Design review of a minibinder against a Lactobacillales exoribonuclease

The starting design was a helical minibinder of 64 residues, which laid its second and third helices against a largely helical face of a 3'-to-5' exoribonuclease from Lactobacillales. All structures and effects described here came from computation, and none from experiment.

Target sequence: MVKEYPQLNASLLYAGIILHDLGKVIELSGALTTEYTTVGNLVGHLVLVDEEITQACLALNIEQNSEDIIVLRHMVLAHHGQLDYGSPVRPRIREAEVLHQIDNIDASMQMLTNAISKTEAGEYTERIFGLENRSFYVPRNVE

Starting design: MKSIKEKFKELVKELKEMAEKTGDDELIDILDIVEEEIDEDDEIYLLIIHEILQKIKEKLKKKQ

Predicted structure:
């Protein structure tokens, strides 16, 4: 993707992906981060990751309002793409839109892979709630 | 004196070892992605992510 779109800031995109994945450590590891689970439910995991970015800036003597930092924070806050999913802002830079689309593709592929694994070749999957209740045809020549 | 790139690689290795000891497969998978995706040539984002990983390491040690 980055090679096909050289106008994308690859460093920003990869940093956004990494911070997105590290947020899962905070969110999913209940035994490891019980305090974060409660704070995550009341404050929001996206806000918590954004706080970690600003705290790192303080520790490193990096200007929090510099463009490099503001766009990184936007990557974290906007990557769910919709206010209904807990993103306080929608993507307003193209790297954030790309991250949102990557996350959406990954989620869709996971749902499709799961549904297809339960479906015989030449038939349609069950309806997939996360994909607007669509069913998908499984061609006979796959895999 | 170690460069930030070297410090980052050592930190990720330590975190993977700690995750293996506790059987935290999700943390291991995430750290593999970190190794694959980090742009070691952009030092500002590398420094920030390194600092965050250090805090994660310290929290893991406190729970042991």
């Amino acid at each position: 993707m980055v090679k096909e779109y050289p106008q994308l800031n690859a460093s920003l995109l990869y940093a956004g992906i990494i911070l997105h994945d590290l947020g899962k450590v905070i969110e999913l590891s209940g035994a490891l981060t019980t305090e974060y689970t409660t704070v995550g439910n009341l404050v929001g995991h996206l806000v918590l990751v954004d706080e970690e970015i600003t705290q790192a800036c303080l520790a490193l003597n990096i200007e929090q309002n510099s463009e490099d930092i503001i766009v990184l924070r936007h990557m974290v806050l906007a990557h769910h793409g919709q206010l209904d999913y807990g993103s306080p802002v929608r993507p307003r830079i193209r790297e954030a839109e790309v991250l949102h689309q990557i996350d959406n593709i990954d989620a869709s592929m996971q749902m499709l892979t799961n549904a297809i694994s339960k479906t015989e070749a030449g038939e349609y999957t069950e309806r997939i709630f996360g994909l607007e209740n669509r069913s998908f045809y499984v061609p006979r020549n796959v895999e | 004196m170690k460069s930030i790139k070297e410090k980052f690689k050592e930190l990720v290795k330590e975190l993977k070892e700690m995750a293996e000891k506790t059987g935290d497969d999700e943390l291991i998978d995430i750290l593999d992605i970190v190794e694959e995706e980090i742009d070691e040539d952009d030092e500002i984002y590398l420094l920030i992510i390194h600092e965050i990983l250090q805090k994660i390491k310290e929290k893991l040690k406190k729970k042991q």

The binder's second helix ran along the target's Tyr14, Ile18, Asp21 and Val25. Its third helix stretched from the target's Ser11 and Leu72, past Leu22 and Glu52, to a loop containing Ala31 and Leu32. The start served as the first working design, and each mutant was made from, and compared with, the working design of the moment.

The Y45W mutation replaced a binder tyrosine that lay against the target's Ser11, Leu12, Ala15, Asp68 and Leu72 and donated a hydrogen bond to the Asp68 backbone. The mutant scored below the working design. Tryptophan kept all those contacts and also reached the target's Asn9, so lost contacts did not explain the drop. The larger ring may have fitted less comfortably.

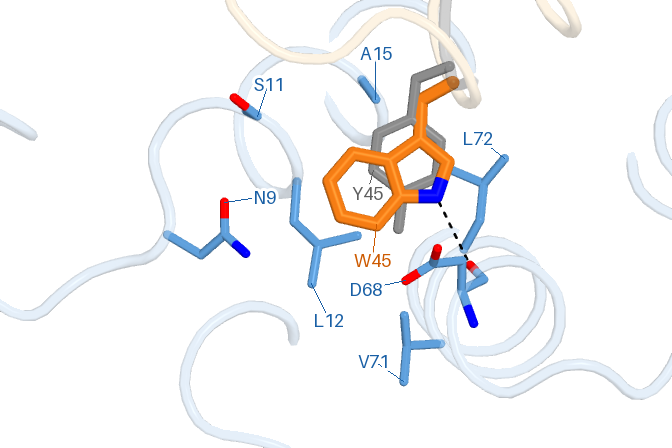
Y45W near target Ser11, Leu12, Asp68 and Leu72, with the old side chain gray, the new one orange and target residues blue. Here and below, any dashes link polar atoms that lie close in one sampled model; the text follows the consensus of the predictions, so the two can differ.

K63L changed a lysine near the binder's C-terminus that rested on the target's Ala31 and Leu32 and hydrogen bonded to their backbone. The result was level with the working design. Leucine touched only Ala31, which suggested that those hydrogen bonds contributed little.

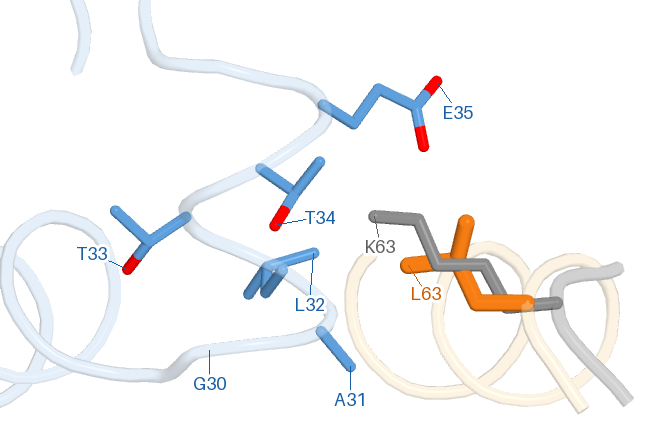
K63L beside target Gly30, Ala31, Leu32 and Thr33.

I30Q, I48L, L53N and K63E were made together. The binder's Ile30 had lain on the target's Asp21 and Val25, Ile48 had grazed the patch around Ile53 and Cys57, Leu53 had covered Leu22, and Lys63 had held the Ala31 loop. This mutant scored far below the working design, and no reliable binding arrangement emerged. Putting polar amides in place of hydrophobic side chains on both helices was a plausible cause, though no mutation could be singled out.

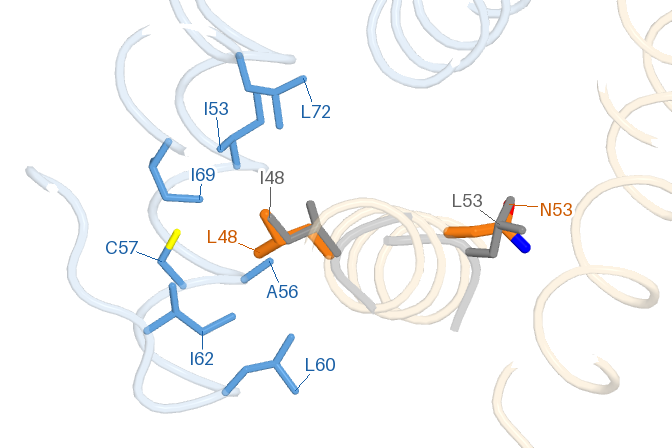
I48L and L53N, with target Ile53, Cys57, Ile62 and Leu72.

Another mutant combined L27M, I48V, K55R and K63S. The binder's Leu27 had touched the target's Val25, and Lys55 had formed a salt bridge with Glu52 and a hydrogen bond with Gln55; Ile48 and Lys63 sat as before. It scored about even with the working design. Arginine preserved both polar links, while Val48 and Ser63 made only glancing contact. The binder shifted, bringing its Met27 to the target's Ile18 and Asp21 and its Met18 and Thr22 to Val25, as its Ile30 and Val34 lost their partners. The gains and losses apparently balanced.

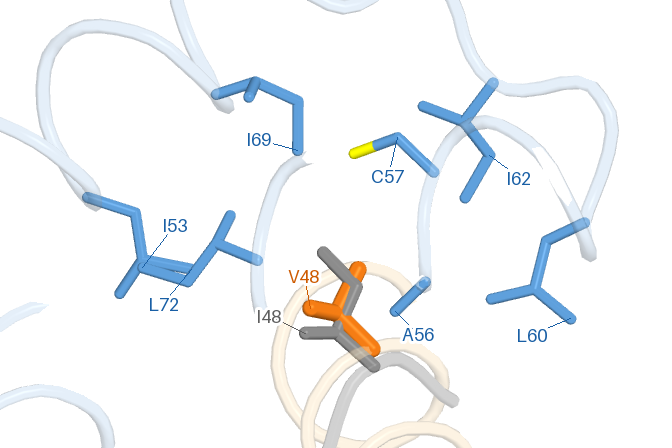
I48V near target Ile53, Ala56, Cys57 and Ile62.

I49L altered a binder residue nestled against the target's Ala15, Ile18 and Leu19. The score was essentially unchanged. Leucine reached the same residues, so this hydrophobic site seemed to accept either branching pattern at the same size.

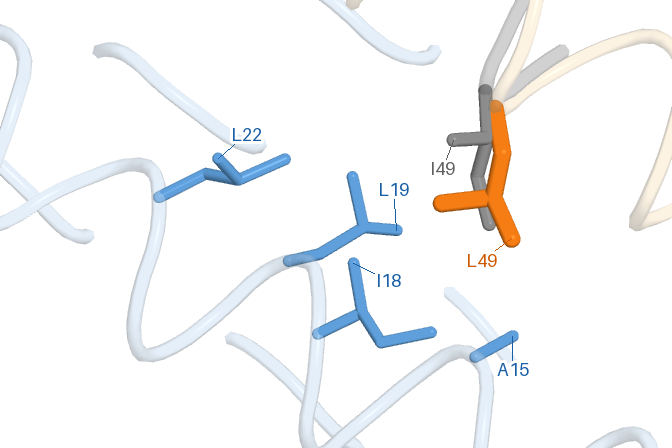
I49L with target Ala15, Ile18, Leu19 and Leu22.

D41V changed an aspartate in the loop between the binder's second and third helices, where it had no lasting contact with the target. The mutant scored above the working design and took its place. Valine only brushed the target's Ser11, Tyr14, Ala15 and Ile18, but the binder's Glu40 now leaned on Tyr14 and the backbone of its Asp42 hydrogen bonded to Ser11. Exchanging a charge for a nonpolar group probably let the loop settle against this mostly hydrophobic surface.

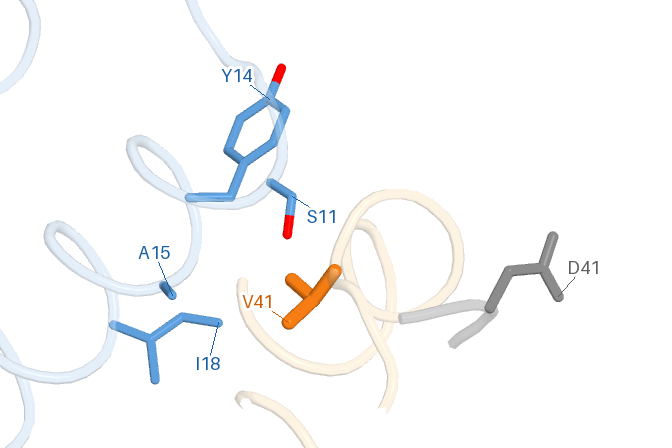
D41V near target Ser11, Tyr14, Ala15 and Ile18, with the old binder superimposed on the new pose.

E40D, V41A, E51L and K63P came as a set. In the working design, Glu40 met the target's Tyr14, Val41 lay lightly beside it, Glu51 touched Ala56 and Leu60, and Lys63 touched Leu32. The set scored far below that design, and the binder docked differently. Asp40, Ala41 and Pro63 held no stable contacts, while Leu51 lay on the target's Glu52 and Ala56. Shortening the neighbors at 40 and 41 may have loosened the loop, and proline may have disturbed the helix end, but these effects were not separated.

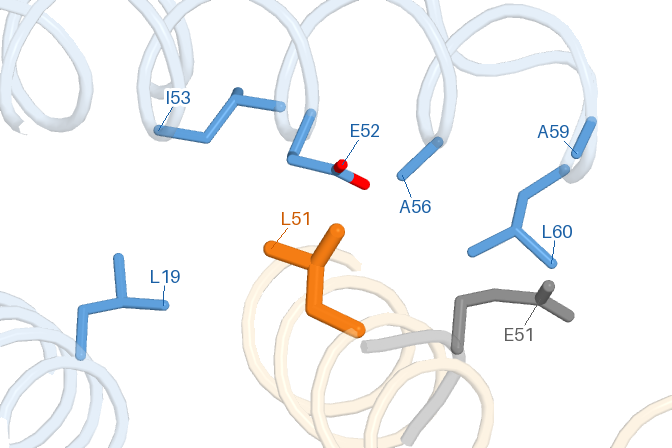
E51L with target Glu52, Ile53, Ala56 and Leu60.

K63M replaced the binder lysine resting on the target's Leu32 with an uncharged chain of similar length. It scored on a par with the working design. Methionine spread over the target's Ala31, Leu32 and Thr33, yet wider coverage of this loop brought no evident benefit.

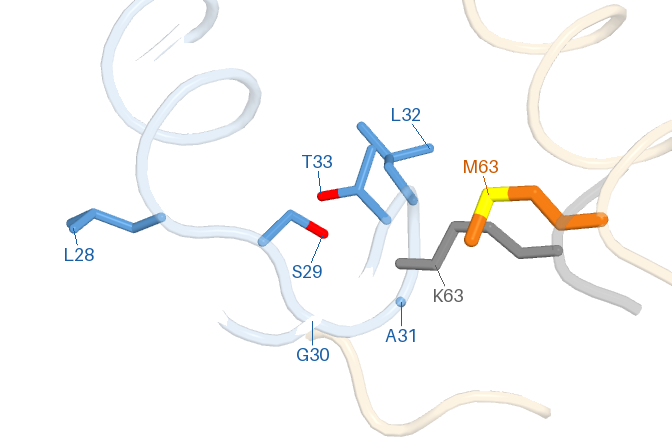
K63M beside target Ala31, Leu32 and Thr33.

I48V, made alone, trimmed a binder side chain that by now pressed against the target's Ile53 and Cys57. The score hardly moved. Valine retained Ile53 and gave up Cys57, and the binder's Ile44 picked up the target's Asp68. The missing carbon appeared dispensable.

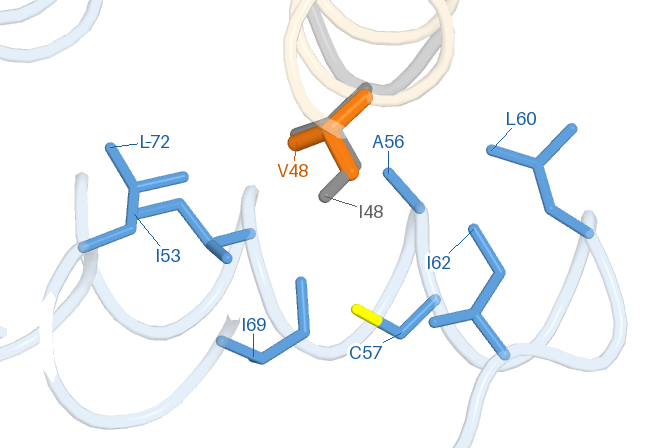
I48V with target Ile53, Cys57, Ile62 and Ile69.

K63S put a short polar residue where the binder's lysine touched the target's Leu32. This mutant matched the working design. Serine merely skimmed the target's Ala31. With leucine, methionine and serine each neutral alone, position 63 seemed to carry little of the interface.

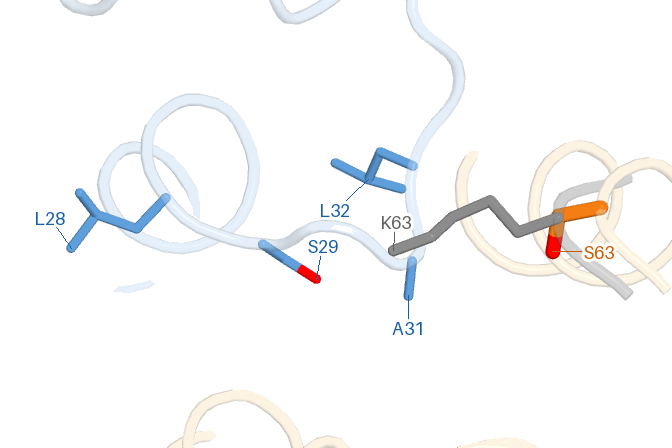
K63S near target Ser29, Ala31 and Leu32.

E26F, V41T, I44Q and I49W were introduced at once. The binder's Glu26 had been just within reach of the target's Lys24 and Leu28, Val41 had brushed the Tyr14 patch, Ile44 had covered Ile62 and Ile69, and Ile49 had sat on Ala15, Ile18 and Leu19. The combination scored below the working design. Phe26 met the target's Leu28, Thr41 met Ala15 and Ile18, and Trp49 extended to Ile53 and Leu72 while hydrogen bonding to the Ala15 backbone. However, Gln44 lost the target's Ile69, and Tyr45 lost its packing against Asp68. Crowding by tryptophan or added polarity at 41 and 44 could have outweighed the new contacts.

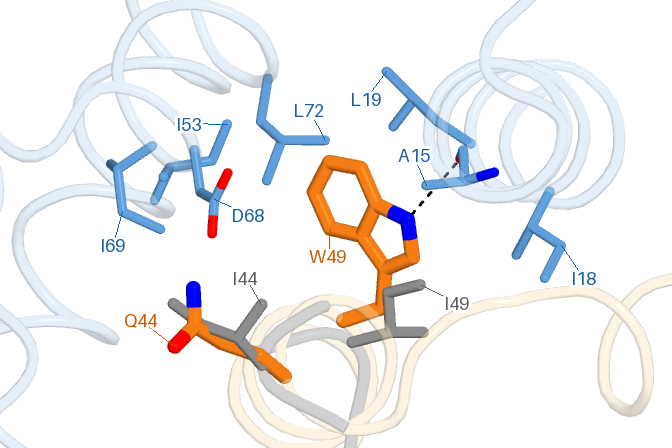
I49W and I44Q with target Ala15, Leu19, Ile69 and Leu72.

L27A, Y45T, K59A and K63P affected the binder's contacts with, respectively, the target's Val25, the pocket from Ser11 to Leu72, Tyr36 (a hydrogen bond) and Leu32. Together they scored below the working design. Thr45 retained only Leu72, both alanines were left at the margin of contact, and Pro63 had no regular partner. Vacating the tyrosine pocket was the likeliest cost, although the other mutations may have shared in it.

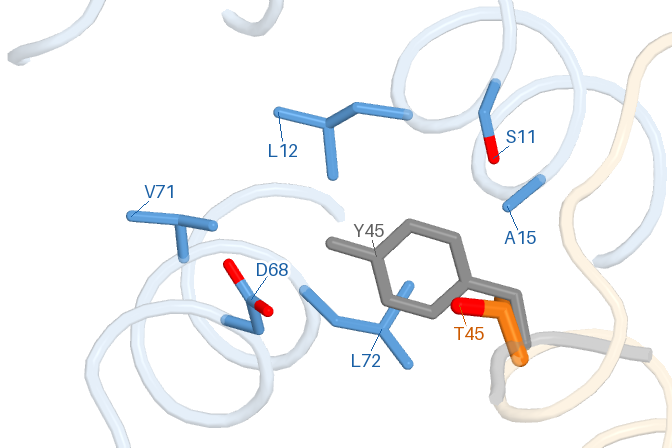
Y45T with target Ser11, Leu12, Asp68 and Leu72.

E37W, I44V, I48V and K55H formed the next mutant. The binder's Glu37 had touched the target's Tyr14, Ile44 had touched Ile62 and Ile69, Ile48 had touched Ile53 and Cys57, and Lys55 had paired with Glu52 and Gln55. The outcome was a tie with the working design. Trp37 covered the target's Tyr14, Ile17 and Ile18, Val44 traded its partners for Asp68, Val48 kept Ile53, and His55 kept only a hydrogen bond to Glu52. Extra hydrophobic contact from tryptophan may have offset the losses elsewhere.

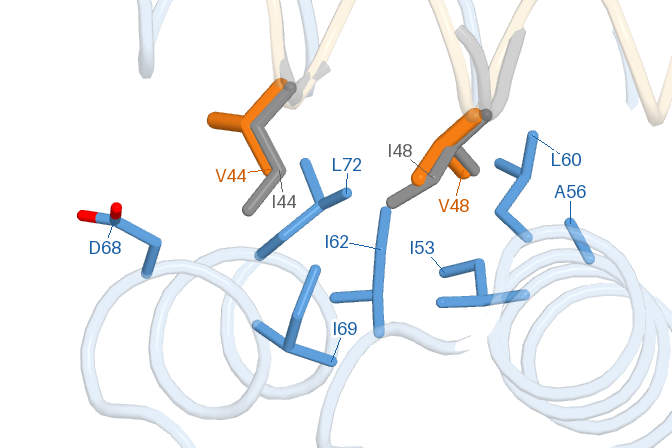
I48V and I44V with target Ile53, Ile62, Asp68 and Ile69.

L27M, E37D, I38A and L53M were also tested as a group. The binder's Leu27 had rested on the target's Val25, Glu37 on Tyr14 and Leu53 on Leu22, while Ile38 no longer had a consistent partner. The group scored above the working design, and all four mutations were carried forward. Met27 added the target's Ser29, Met53 stayed on Leu22, and Ala38 grazed Ile18. Asp37 lay against Tyr14 and Ile18, despite a potentially repulsive approach to the target's Asp21. The binder's Glu26, Leu31 and Ile48 also gained the target's Leu28, Val25 and Ile62, respectively, though Asp42 lost a hydrogen bond to Ser11. Smaller residues at 37 and 38, with flexible methionines, may have seated the helices more closely, but no single mutation could be credited.

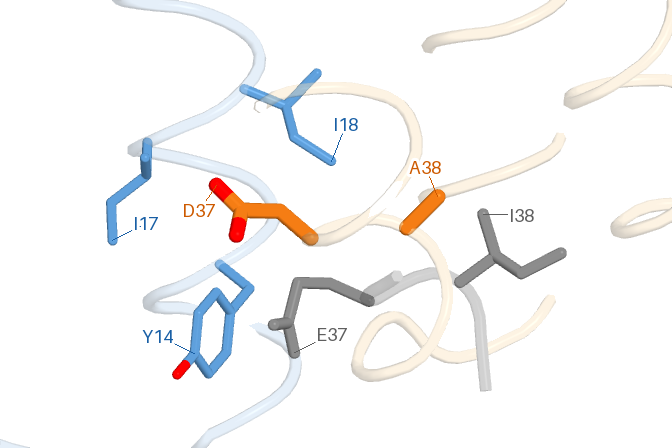
E37D and I38A beside target Tyr14, Ile17 and Ile18.

V41I, Y45F, L60I and K63I were applied to this working design. Its Val41 sat on the target's Tyr14 and Ala15, Tyr45 filled its usual pocket, Leu60 touched Ser29 and Ala31, and Lys63 touched Gly30 and Ala31, hydrogen bonding to the Gly30 backbone. The score fell below that of the working design. Ile41 added the target's Ile18, and Phe45 kept the ring contacts but could not hydrogen bond to Asp68. Ile60 and Ile63 moved toward the target's Leu32, and the binder's Met27, Ile30 and Leu31 each lost contact with part of the stretch from Lys24 to Ser29. The missing hydroxyl or the looser second helix might have been responsible.

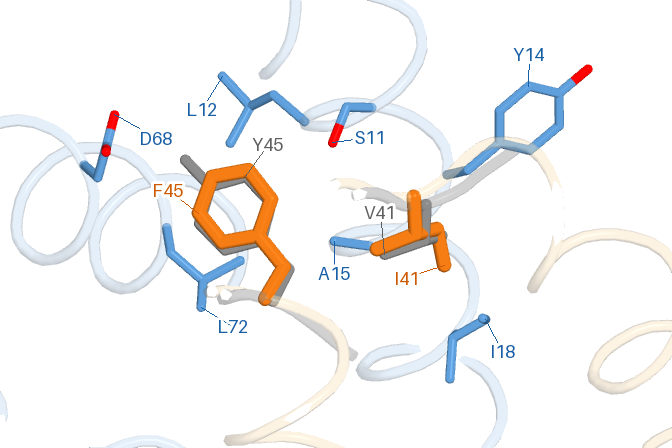
Y45F and V41I with target Tyr14, Ala15, Asp68 and Leu72.

V41N exchanged the binder valine lying on the target's Tyr14 and Ala15 for an uncharged amide. The mutant scored far below the working design. Asparagine scarcely reached the target's Ser11 and Tyr14, and the binder's Met27, Leu31 and Val34 came away from Ser29, Val25 and Ile18. Since aspartate had also fared worse than valine here, the site probably disfavored polar groups whether charged or not.

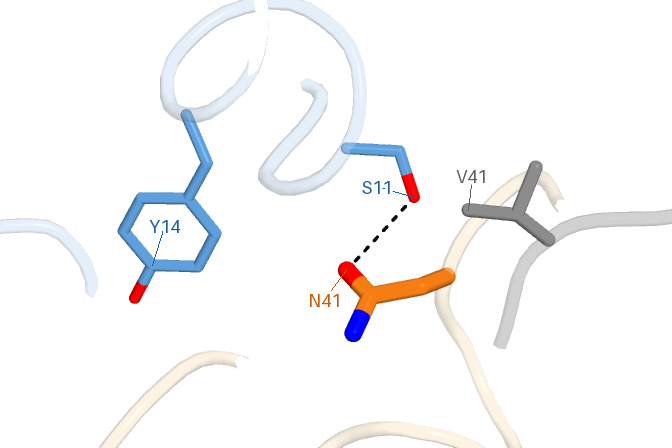
V41N near target Ser11 and Tyr14, with the old binder superimposed on the new pose.

E40S shortened the binder glutamate that leaned on the target's Tyr14. It scored much the same as the working design and was not adopted. Serine still touched Tyr14, so the contact apparently needed neither a long chain nor a charge.

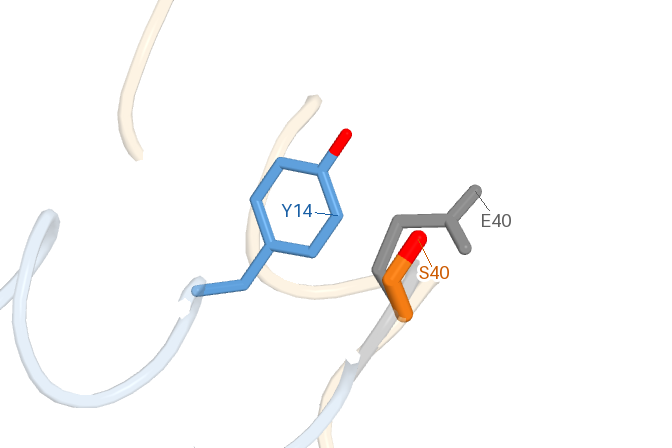
E40S beside target Tyr14.

The best design overall carried L27M, E37D, I38A, D41V and L53M. It scored far above the start, and its interface was predicted with confidence.

Final design: MKSIKEKFKELVKELKEMAEKTGDDEMIDILDIVEEDADEVDEIYLLIIHEIMQKIKEKLKKKQ

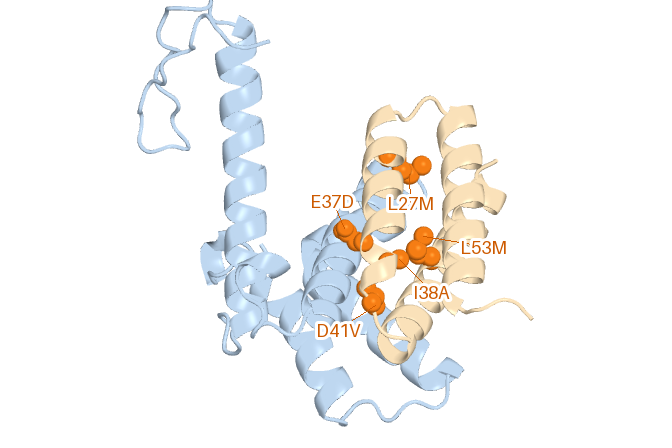
The final complex, with the target pale blue, the binder pale orange and side chains that differ from the start as orange spheres.

For this target, the predictions favored a compact nonpolar residue at binder position 41, facing the target's Tyr14 and Ala15. Valine there was the only gain traced to a single mutation; alanine, threonine and isoleucine appeared only in lower-scoring combinations and remained unresolved. At 45 the predictions favored tyrosine, with its ring among the target's Leu12, Ala15 and Leu72 and a hydrogen bond to the Asp68 backbone. Tryptophan scored lower alone, and phenylalanine and threonine did so alongside other mutations.

Medium-sized hydrophobic residues carried most of the remaining modelled interface: isoleucine or leucine at 49 on the target's Ala15, Ile18 and Leu19, isoleucine or valine at 48 on Ile53, isoleucine at 44 on Ile62 and Ile69, and methionine at 53 on Leu22. The binder's Met27, Ile30 and Leu31 covered the target's Val25, and Val34 covered Ile18, with Asp37 and Ala38 favored only as part of a group. Every residue tried at 55 kept a polar link to the target's Glu52, while 40 and 63 tolerated quite different side chains. The predictions argued clearly against aspartate or asparagine at 41 and, more tentatively, against polar residues at 30, 44 and 53, tryptophan at 49 and proline at 63.